Engineer: The target is MLP-like protein 328 (MLP328) from Arabidopsis thaliana: MATSGTYVTEVPLKGSAEKHYKRWRSENHLFPDAIGHHIQGVTIHDGEWDSHGAIKIWNYTCDGKPEVFKERREIDDENMAVTFRGLEGHVMEQLKVYDVIFQFIQKSPDDIICKITMIWEKQNDDMPEPSNYMKFVKSLAADMDDHVLKA

The starting antibody Fv is: VH: EVQLVQSGAEVKKPGSSVKVSCKASGYEFRTHAIGWVRQAPGQGLEWMGWIIPIFGTADYAQKFQGRVTITADESTTTAYMELSGLTSDDTAVYYCARYGPDMDGMDVWGQGTTVTVSS VL: EIVLTQSPDFQSVTPKEKVTITCRASNSISKDLHWYQQKPDQPPKLLIKYASQSFSGVPSRFSGSGSGTDFTLTINGLEAEDAGTYYCHQQSRIPYTFGPGTKVDIK

A model of the two together, with the target as the first chain:
Amino acid sequence: MATSGTYVTEVPLKGSAEKHYKRWRSENHLFPDAIGHHIQGVTIHDGEWDSHGAIKIWNYTCDGKPEVFKERREIDDENMAVTFRGLEGHVMEQLKVYDVIFQFIQKSPDDIICKITMIWEKQNDDMPEPSNYMKFVKSLAADMDDHVLKA
Amino acid sequence: EVQLVQSGAEVKKPGSSVKVSCKASGYEFRTHAIGWVRQAPGQGLEWMGWIIPIFGTADYAQKFQGRVTITADESTTTAYMELSGLTSDDTAVYYCARYGPDMDGMDVWGQGTTVTVSS
Amino acid sequence: EIVLTQSPDFQSVTPKEKVTITCRASNSISKDLHWYQQKPDQPPKLLIKYASQSFSGVPSRFSGSGSGTDFTLTINGLEAEDAGTYYCHQQSRIPYTFGPGTKVDIK
């Protein structure tokens, strides 16, 4: 089994890539109301809701278990991509590297793709690959689709 | 069922330190933040800092930076707050409180620990 | 650091009347504002979370509203047991600060 790797997947979404990107880039405070079964809370640790380099704390439920996660984000407006770099949390007990990139790509006037790239490295050889976390982040993107305003 | 039980009242001399314990039960200790809030006699609530036990690190209000240490022991499900360099201005009731699973409020509070600093 | 202010500092109110308490944040905190009640000689109790959501067991006479920088706690029909001090608290940005409190007495 690989000790590090990169997962890539695409999630088909509807509407405007720009509006979906804005939700993930700047409006994480709306996640609990929109997808509360997955995300129970998002808190600014440092910076602003829309700041490059902001640090945020996420309270979420993955595989029926409550978890907490601290990340630093990087904003790439040119490519409509936001990167969440893992700092601390349950996931960091399994992984020493956990970076998740959400990129929103307009395919036609009402169809978009959320391209999710997960860059990871295990804490040690005994840890599982993070396929459960890839499944989780795919479900976040898919379930957020209905809640983004479409123009 | 969720409970936070704090250590007993303390009388301290200026310049010394106090360490207050907060024993948690009835929930998954490592996943919930525990905050520390104090209240001087006749005064309002003052947030001192917090810890999320799984992170192992605490954050502090700037006023207390350098004097306060907040820790958590997962094996005993106990949080601690240690305040050093005590003065009479530190006479207060010290509370620990748990943040809810969604982090939108401190939903369970300890009974409070009175710390009196006098010469 | 986000500074919270509250108004008024103190109210003396006849039973059954409406109490309005305001909290103002120095920066937008969206809805990450919570209200606590502290009765004499007791720990604080959570009343309202996320600006407007009543916490479990809180009487319906308590309600919250607001978003951004301006928030209101309303007690619609004050009862004797509501005497105490009310604090707003923000959880938008560390350090999580409290407002200075509003004391409510029964007249």

Analyst: All structures and binding outcomes here are computed predictions from a model's rating of the interface, not measurements.

Engineer: Numbering sequentially along each chain, what happens with tyrosine in place of heavy-chain Phe55, in CDR-H2?

Analyst: The calculation strongly disfavors it. Phenylalanine rests against the target's strand residues Ile57, Val68, Lys70, Glu88 and Gly89, whereas the tyrosine design cannot be placed reliably. The added hydroxyl may be hard to fit or bury there. Phe55 stays.

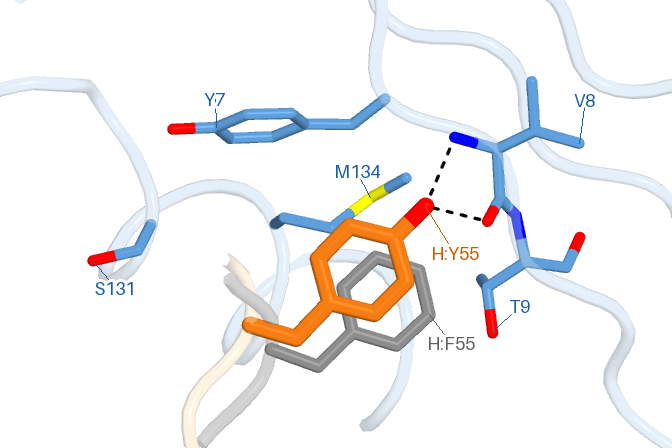
Tyrosine (orange) in place of heavy-chain Phe55 (gray), with the old binder overlaid on the new pose and target Tyr7, Val8, Thr9, Ser131 and Met134 in blue. Throughout, dashed lines are the polar contacts of just the one model drawn; the text counts only contacts that most of the models share.

Engineer: What about histidine in place of heavy-chain Met103, in CDR-H3, with asparagine in place of light-chain Ile94, in CDR-L3?

Analyst: That design is far inferior to the start by the score. Histidine keeps methionine's contact with target Asn59 and adds a hydrogen bond, while light-chain position 94 only grazes the target either way. These contacts don't explain the drop, and neither mutation can be blamed alone.

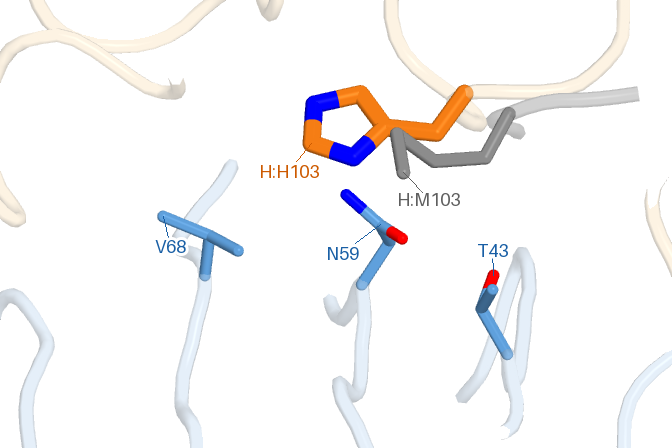
Histidine in place of heavy-chain Met103, with target Thr43, Asn59 and Val68.

Engineer: And leucine in place of heavy-chain Pro101 with lysine in place of heavy-chain Met103, both in CDR-H3?

Analyst: This pair is strongly favored by the calculation and gives the best design so far. Proline only skims target Gln40 and Asn59, while leucine lies against target Pro66. Lysine trades methionine's contact with target Asn59 for Pro32, and its backbone hydrogen-bonds to that of target Gln40. Target Asp33 also gains a salt bridge from light-chain Lys31 and a hydrogen bond from light-chain Tyr50. The altered loop may seat both chains better, though the credit can't be divided between the mutations.

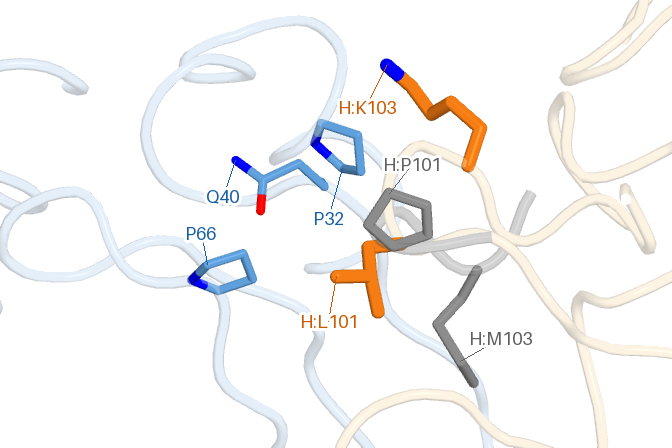
Leucine and lysine in place of heavy-chain Pro101 and Met103, with the old binder overlaid on the new pose and target Pro32, Gln40 and Pro66.

Engineer: Building on that, how does tyrosine in place of light-chain Ser30, in CDR-L1, fare?

Analyst: The score is about level, so serine stays. Serine contacts target His29; tyrosine also reaches target Leu30 and Asp33, hydrogen-bonding to the latter. Extra contacts need not improve predicted binding.

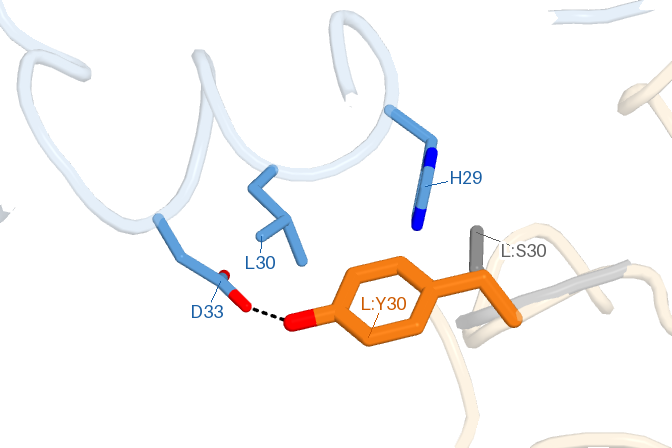
Tyrosine in place of light-chain Ser30, with target His29, Leu30 and Asp33.

Engineer: What does serine in place of light-chain Arg93, in CDR-L3, do?

Analyst: It is disfavored by the calculation. Arginine lies along target Ile44, hydrogen-bonds to the backbone of target Gly47 and forms a salt bridge with target Glu48. Serine merely brushes target Thr43 and Ile44, and light-chain Gln91 and Ser92 lose their backbone hydrogen bonds to Thr43. Arginine's length and charge probably anchor this loop, and it is retained.

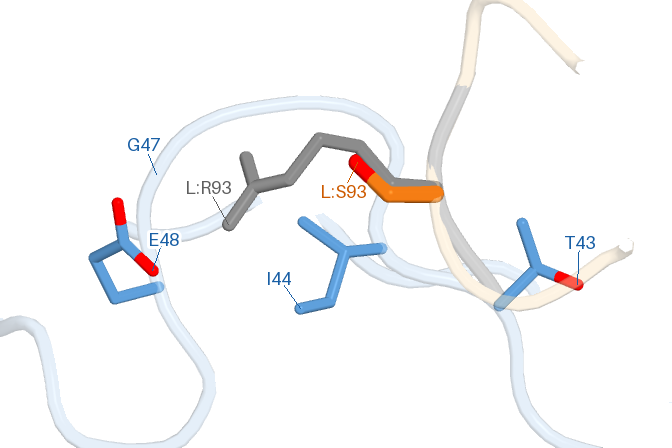
Serine in place of light-chain Arg93, with target Thr43, Ile44, Gly47 and Glu48.

Engineer: And lysine in place of heavy-chain Arg30, in CDR-H1?

Analyst: The calculation has no real preference, and arginine stays. Both form a salt bridge with target Glu93, suggesting that either positive side chain serves.

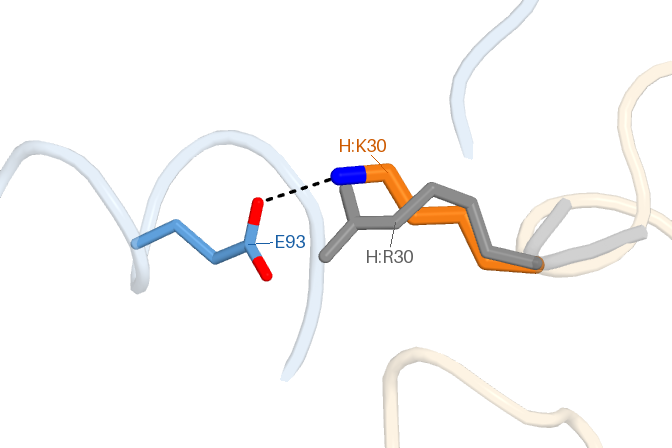
Lysine in place of heavy-chain Arg30, with target Glu93.

Engineer: How about histidine in place of light-chain Ser30?

Analyst: It is slightly superior by the score and becomes part of the best design so far. Histidine keeps serine's contact with target His29 and adds target Trp49. Reaching that indole ring, which tyrosine doesn't do, may account for the small gain.

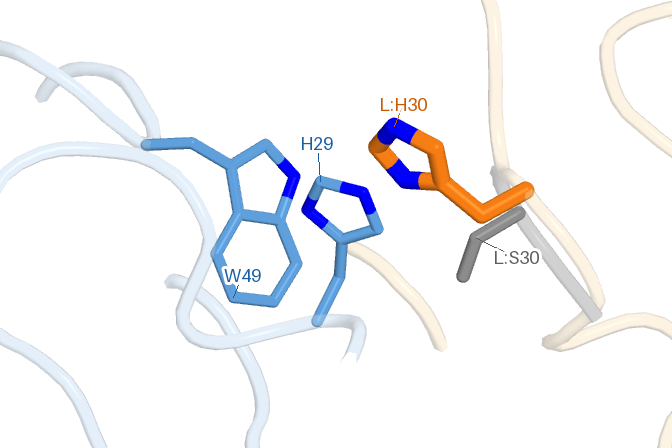
Histidine in place of light-chain Ser30, with target His29 and Trp49.

Engineer: Next door, what about histidine in place of light-chain Lys31?

Analyst: The score hardly moves, so lysine remains. Its salt bridge with target Asp33 gives way to a glancing contact from the mostly neutral histidine. That charge pair appears dispensable.

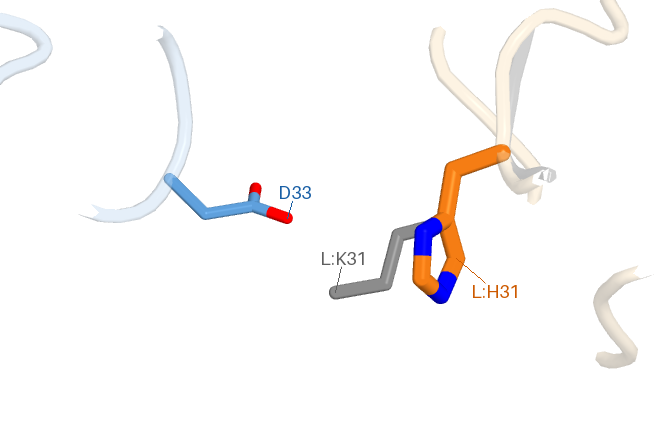
Histidine in place of light-chain Lys31, with target Asp33.

Engineer: What comes of valine in place of heavy-chain His32, in CDR-H1?

Analyst: It is neither favored nor disfavored, and isn't carried forward. Neither side chain makes lasting contact with the target, which may be why the swap is tolerated.

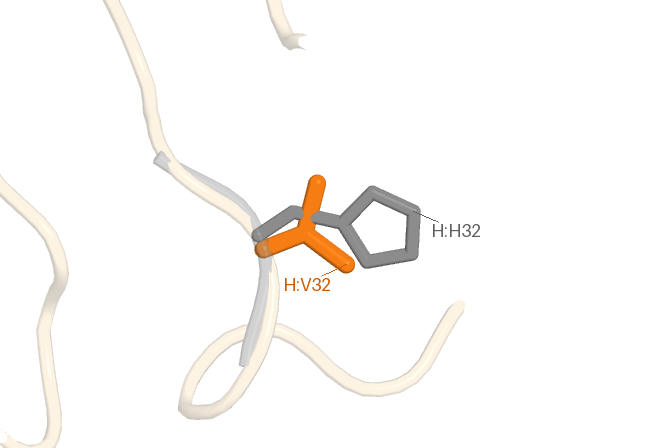
Valine in place of heavy-chain His32, with no target residue near enough to draw.

Engineer: And tryptophan in place of light-chain Asp32, in CDR-L1?

Analyst: It roughly ties with the best design so far, so aspartate stays. Aspartate skims target Val42 and Trp49, while tryptophan settles against target Gly41. Heavy-chain Leu101 gains a backbone hydrogen bond to target Asn59 but leaves target Pro66, and heavy-chain Ile52 loses target Ile57 and Val68. Gains and losses may cancel.

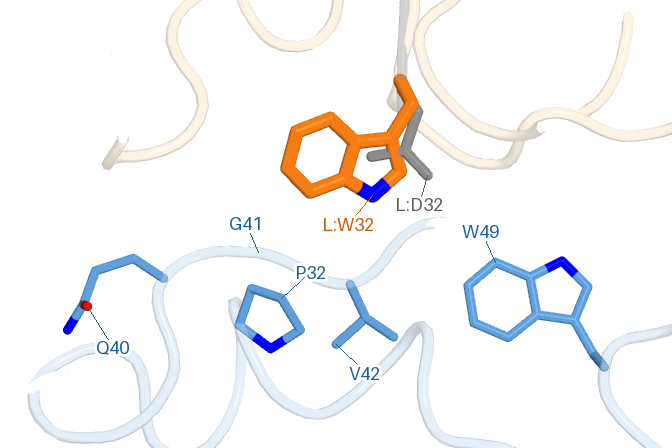
Tryptophan in place of light-chain Asp32, with target Pro32, Gln40, Gly41, Val42 and Trp49.

Engineer: What about tryptophan in place of heavy-chain His32?

Analyst: By the score it is inferior, and histidine is kept. Unlike histidine, tryptophan reaches target Pro66, but the backbone hydrogen bond between heavy-chain Lys103 and target Gln40 disappears. Since valine is tolerated, the bulky ring may be disturbing CDR-H3.

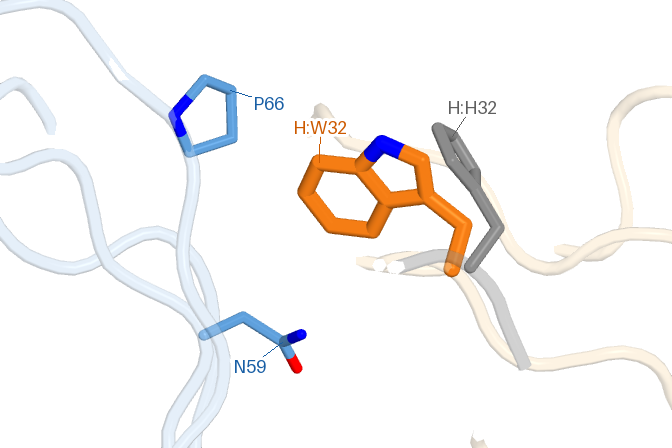
Tryptophan in place of heavy-chain His32, with target Asn59 and Pro66.

Engineer: How does phenylalanine in place of light-chain Asp32 compare?

Analyst: The calculation favors it, making this the best design so far. Where aspartate makes only marginal contact, phenylalanine sits against target His29 and Trp49. Heavy-chain Leu101 gains its backbone hydrogen bond to target Asn59, but that also happens with tryptophan at this position. The likelier advantage is that the smaller ring fits against those two target rings, while tryptophan lands elsewhere.

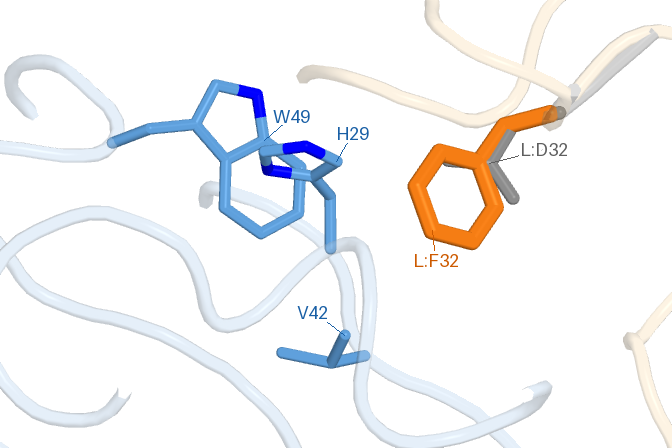
Phenylalanine in place of light-chain Asp32, with target His29, Val42 and Trp49.

Engineer: With that included, what about glutamine in place of light-chain His30?

Analyst: The two are comparable by the score, and histidine stays. Glutamine preserves the contacts with target His29 and Trp49 and adds a hydrogen bond to Trp49. Spanning both residues seems to matter more here than having a ring.

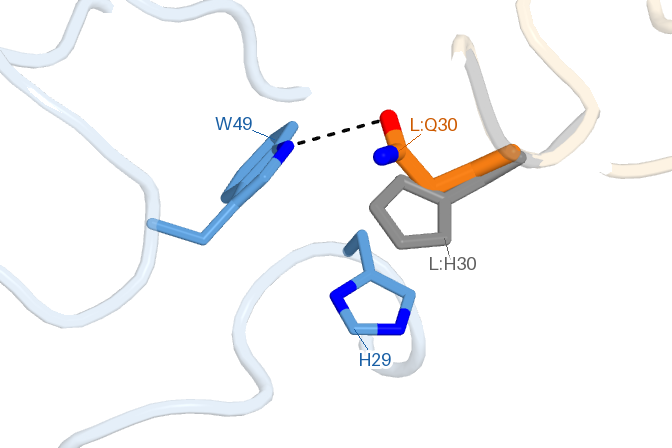
Glutamine in place of light-chain His30, with target His29 and Trp49.

Engineer: And valine in place of heavy-chain Thr31, in CDR-H1?

Analyst: The calculation rates it about the same, so threonine remains. Threonine touches target His90 and hydrogen-bonds to it. Valine, lacking the hydroxyl, loses that bond but contacts target Glu67 and Val68 as well as His90, which may compensate.

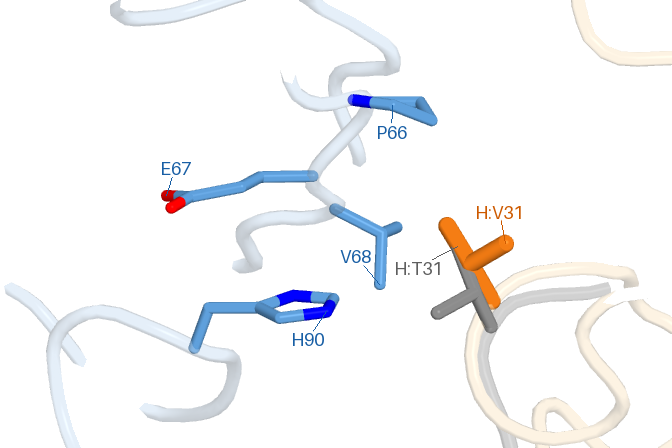
Valine in place of heavy-chain Thr31, with target Pro66, Glu67, Val68 and His90.

Engineer: Which design is best overall?

Analyst: The one with leucine in place of heavy-chain Pro101, lysine in place of heavy-chain Met103, histidine in place of light-chain Ser30 and phenylalanine in place of light-chain Asp32. It is far superior to the start by the score, and its interface is predicted with confidence.

Its sequence is: VH: EVQLVQSGAEVKKPGSSVKVSCKASGYEFRTHAIGWVRQAPGQGLEWMGWIIPIFGTADYAQKFQGRVTITADESTTTAYMELSGLTSDDTAVYYCARYGLDKDGMDVWGQGTTVTVSS VL: EIVLTQSPDFQSVTPKEKVTITCRASNSIHKFLHWYQQKPDQPPKLLIKYASQSFSGVPSRFSGSGSGTDFTLTINGLEAEDAGTYYCHQQSRIPYTFGPGTKVDIK

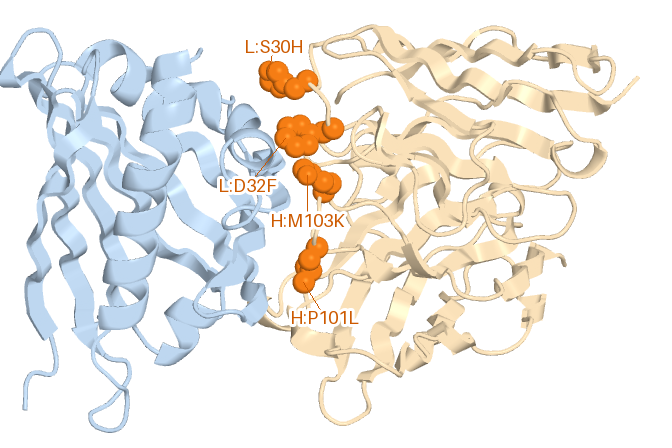
The whole final complex, with the target pale blue, the binder pale orange and side chains that differ from the start as orange spheres.

Engineer: So what does this target want from a binder?

Analyst: The predictions favor phenylalanine at heavy-chain 55, against the target's strands around Ile57 and Val68, and the long, positive arginine at light-chain 93, reaching target Glu48. They strongly favor heavy-chain Leu101 and Lys103 as a pair, whose backbones hydrogen-bond to target Asn59 and Gln40 in the best design. Against target His29 and Trp49, they favor phenylalanine at light-chain 32 and, slightly, histidine at light-chain 30, where glutamine does about as well.

There is latitude elsewhere: heavy-chain 30 accepts arginine or lysine, heavy-chain 31 threonine or valine, and light-chain 31 lysine or histidine. The predictions argue against tyrosine at heavy-chain 55, serine at light-chain 93, bulky tryptophan at heavy-chain 32, and heavy-chain His103 combined with light-chain Asn94. Where a side chain fits appears to count for more than how many contacts it adds.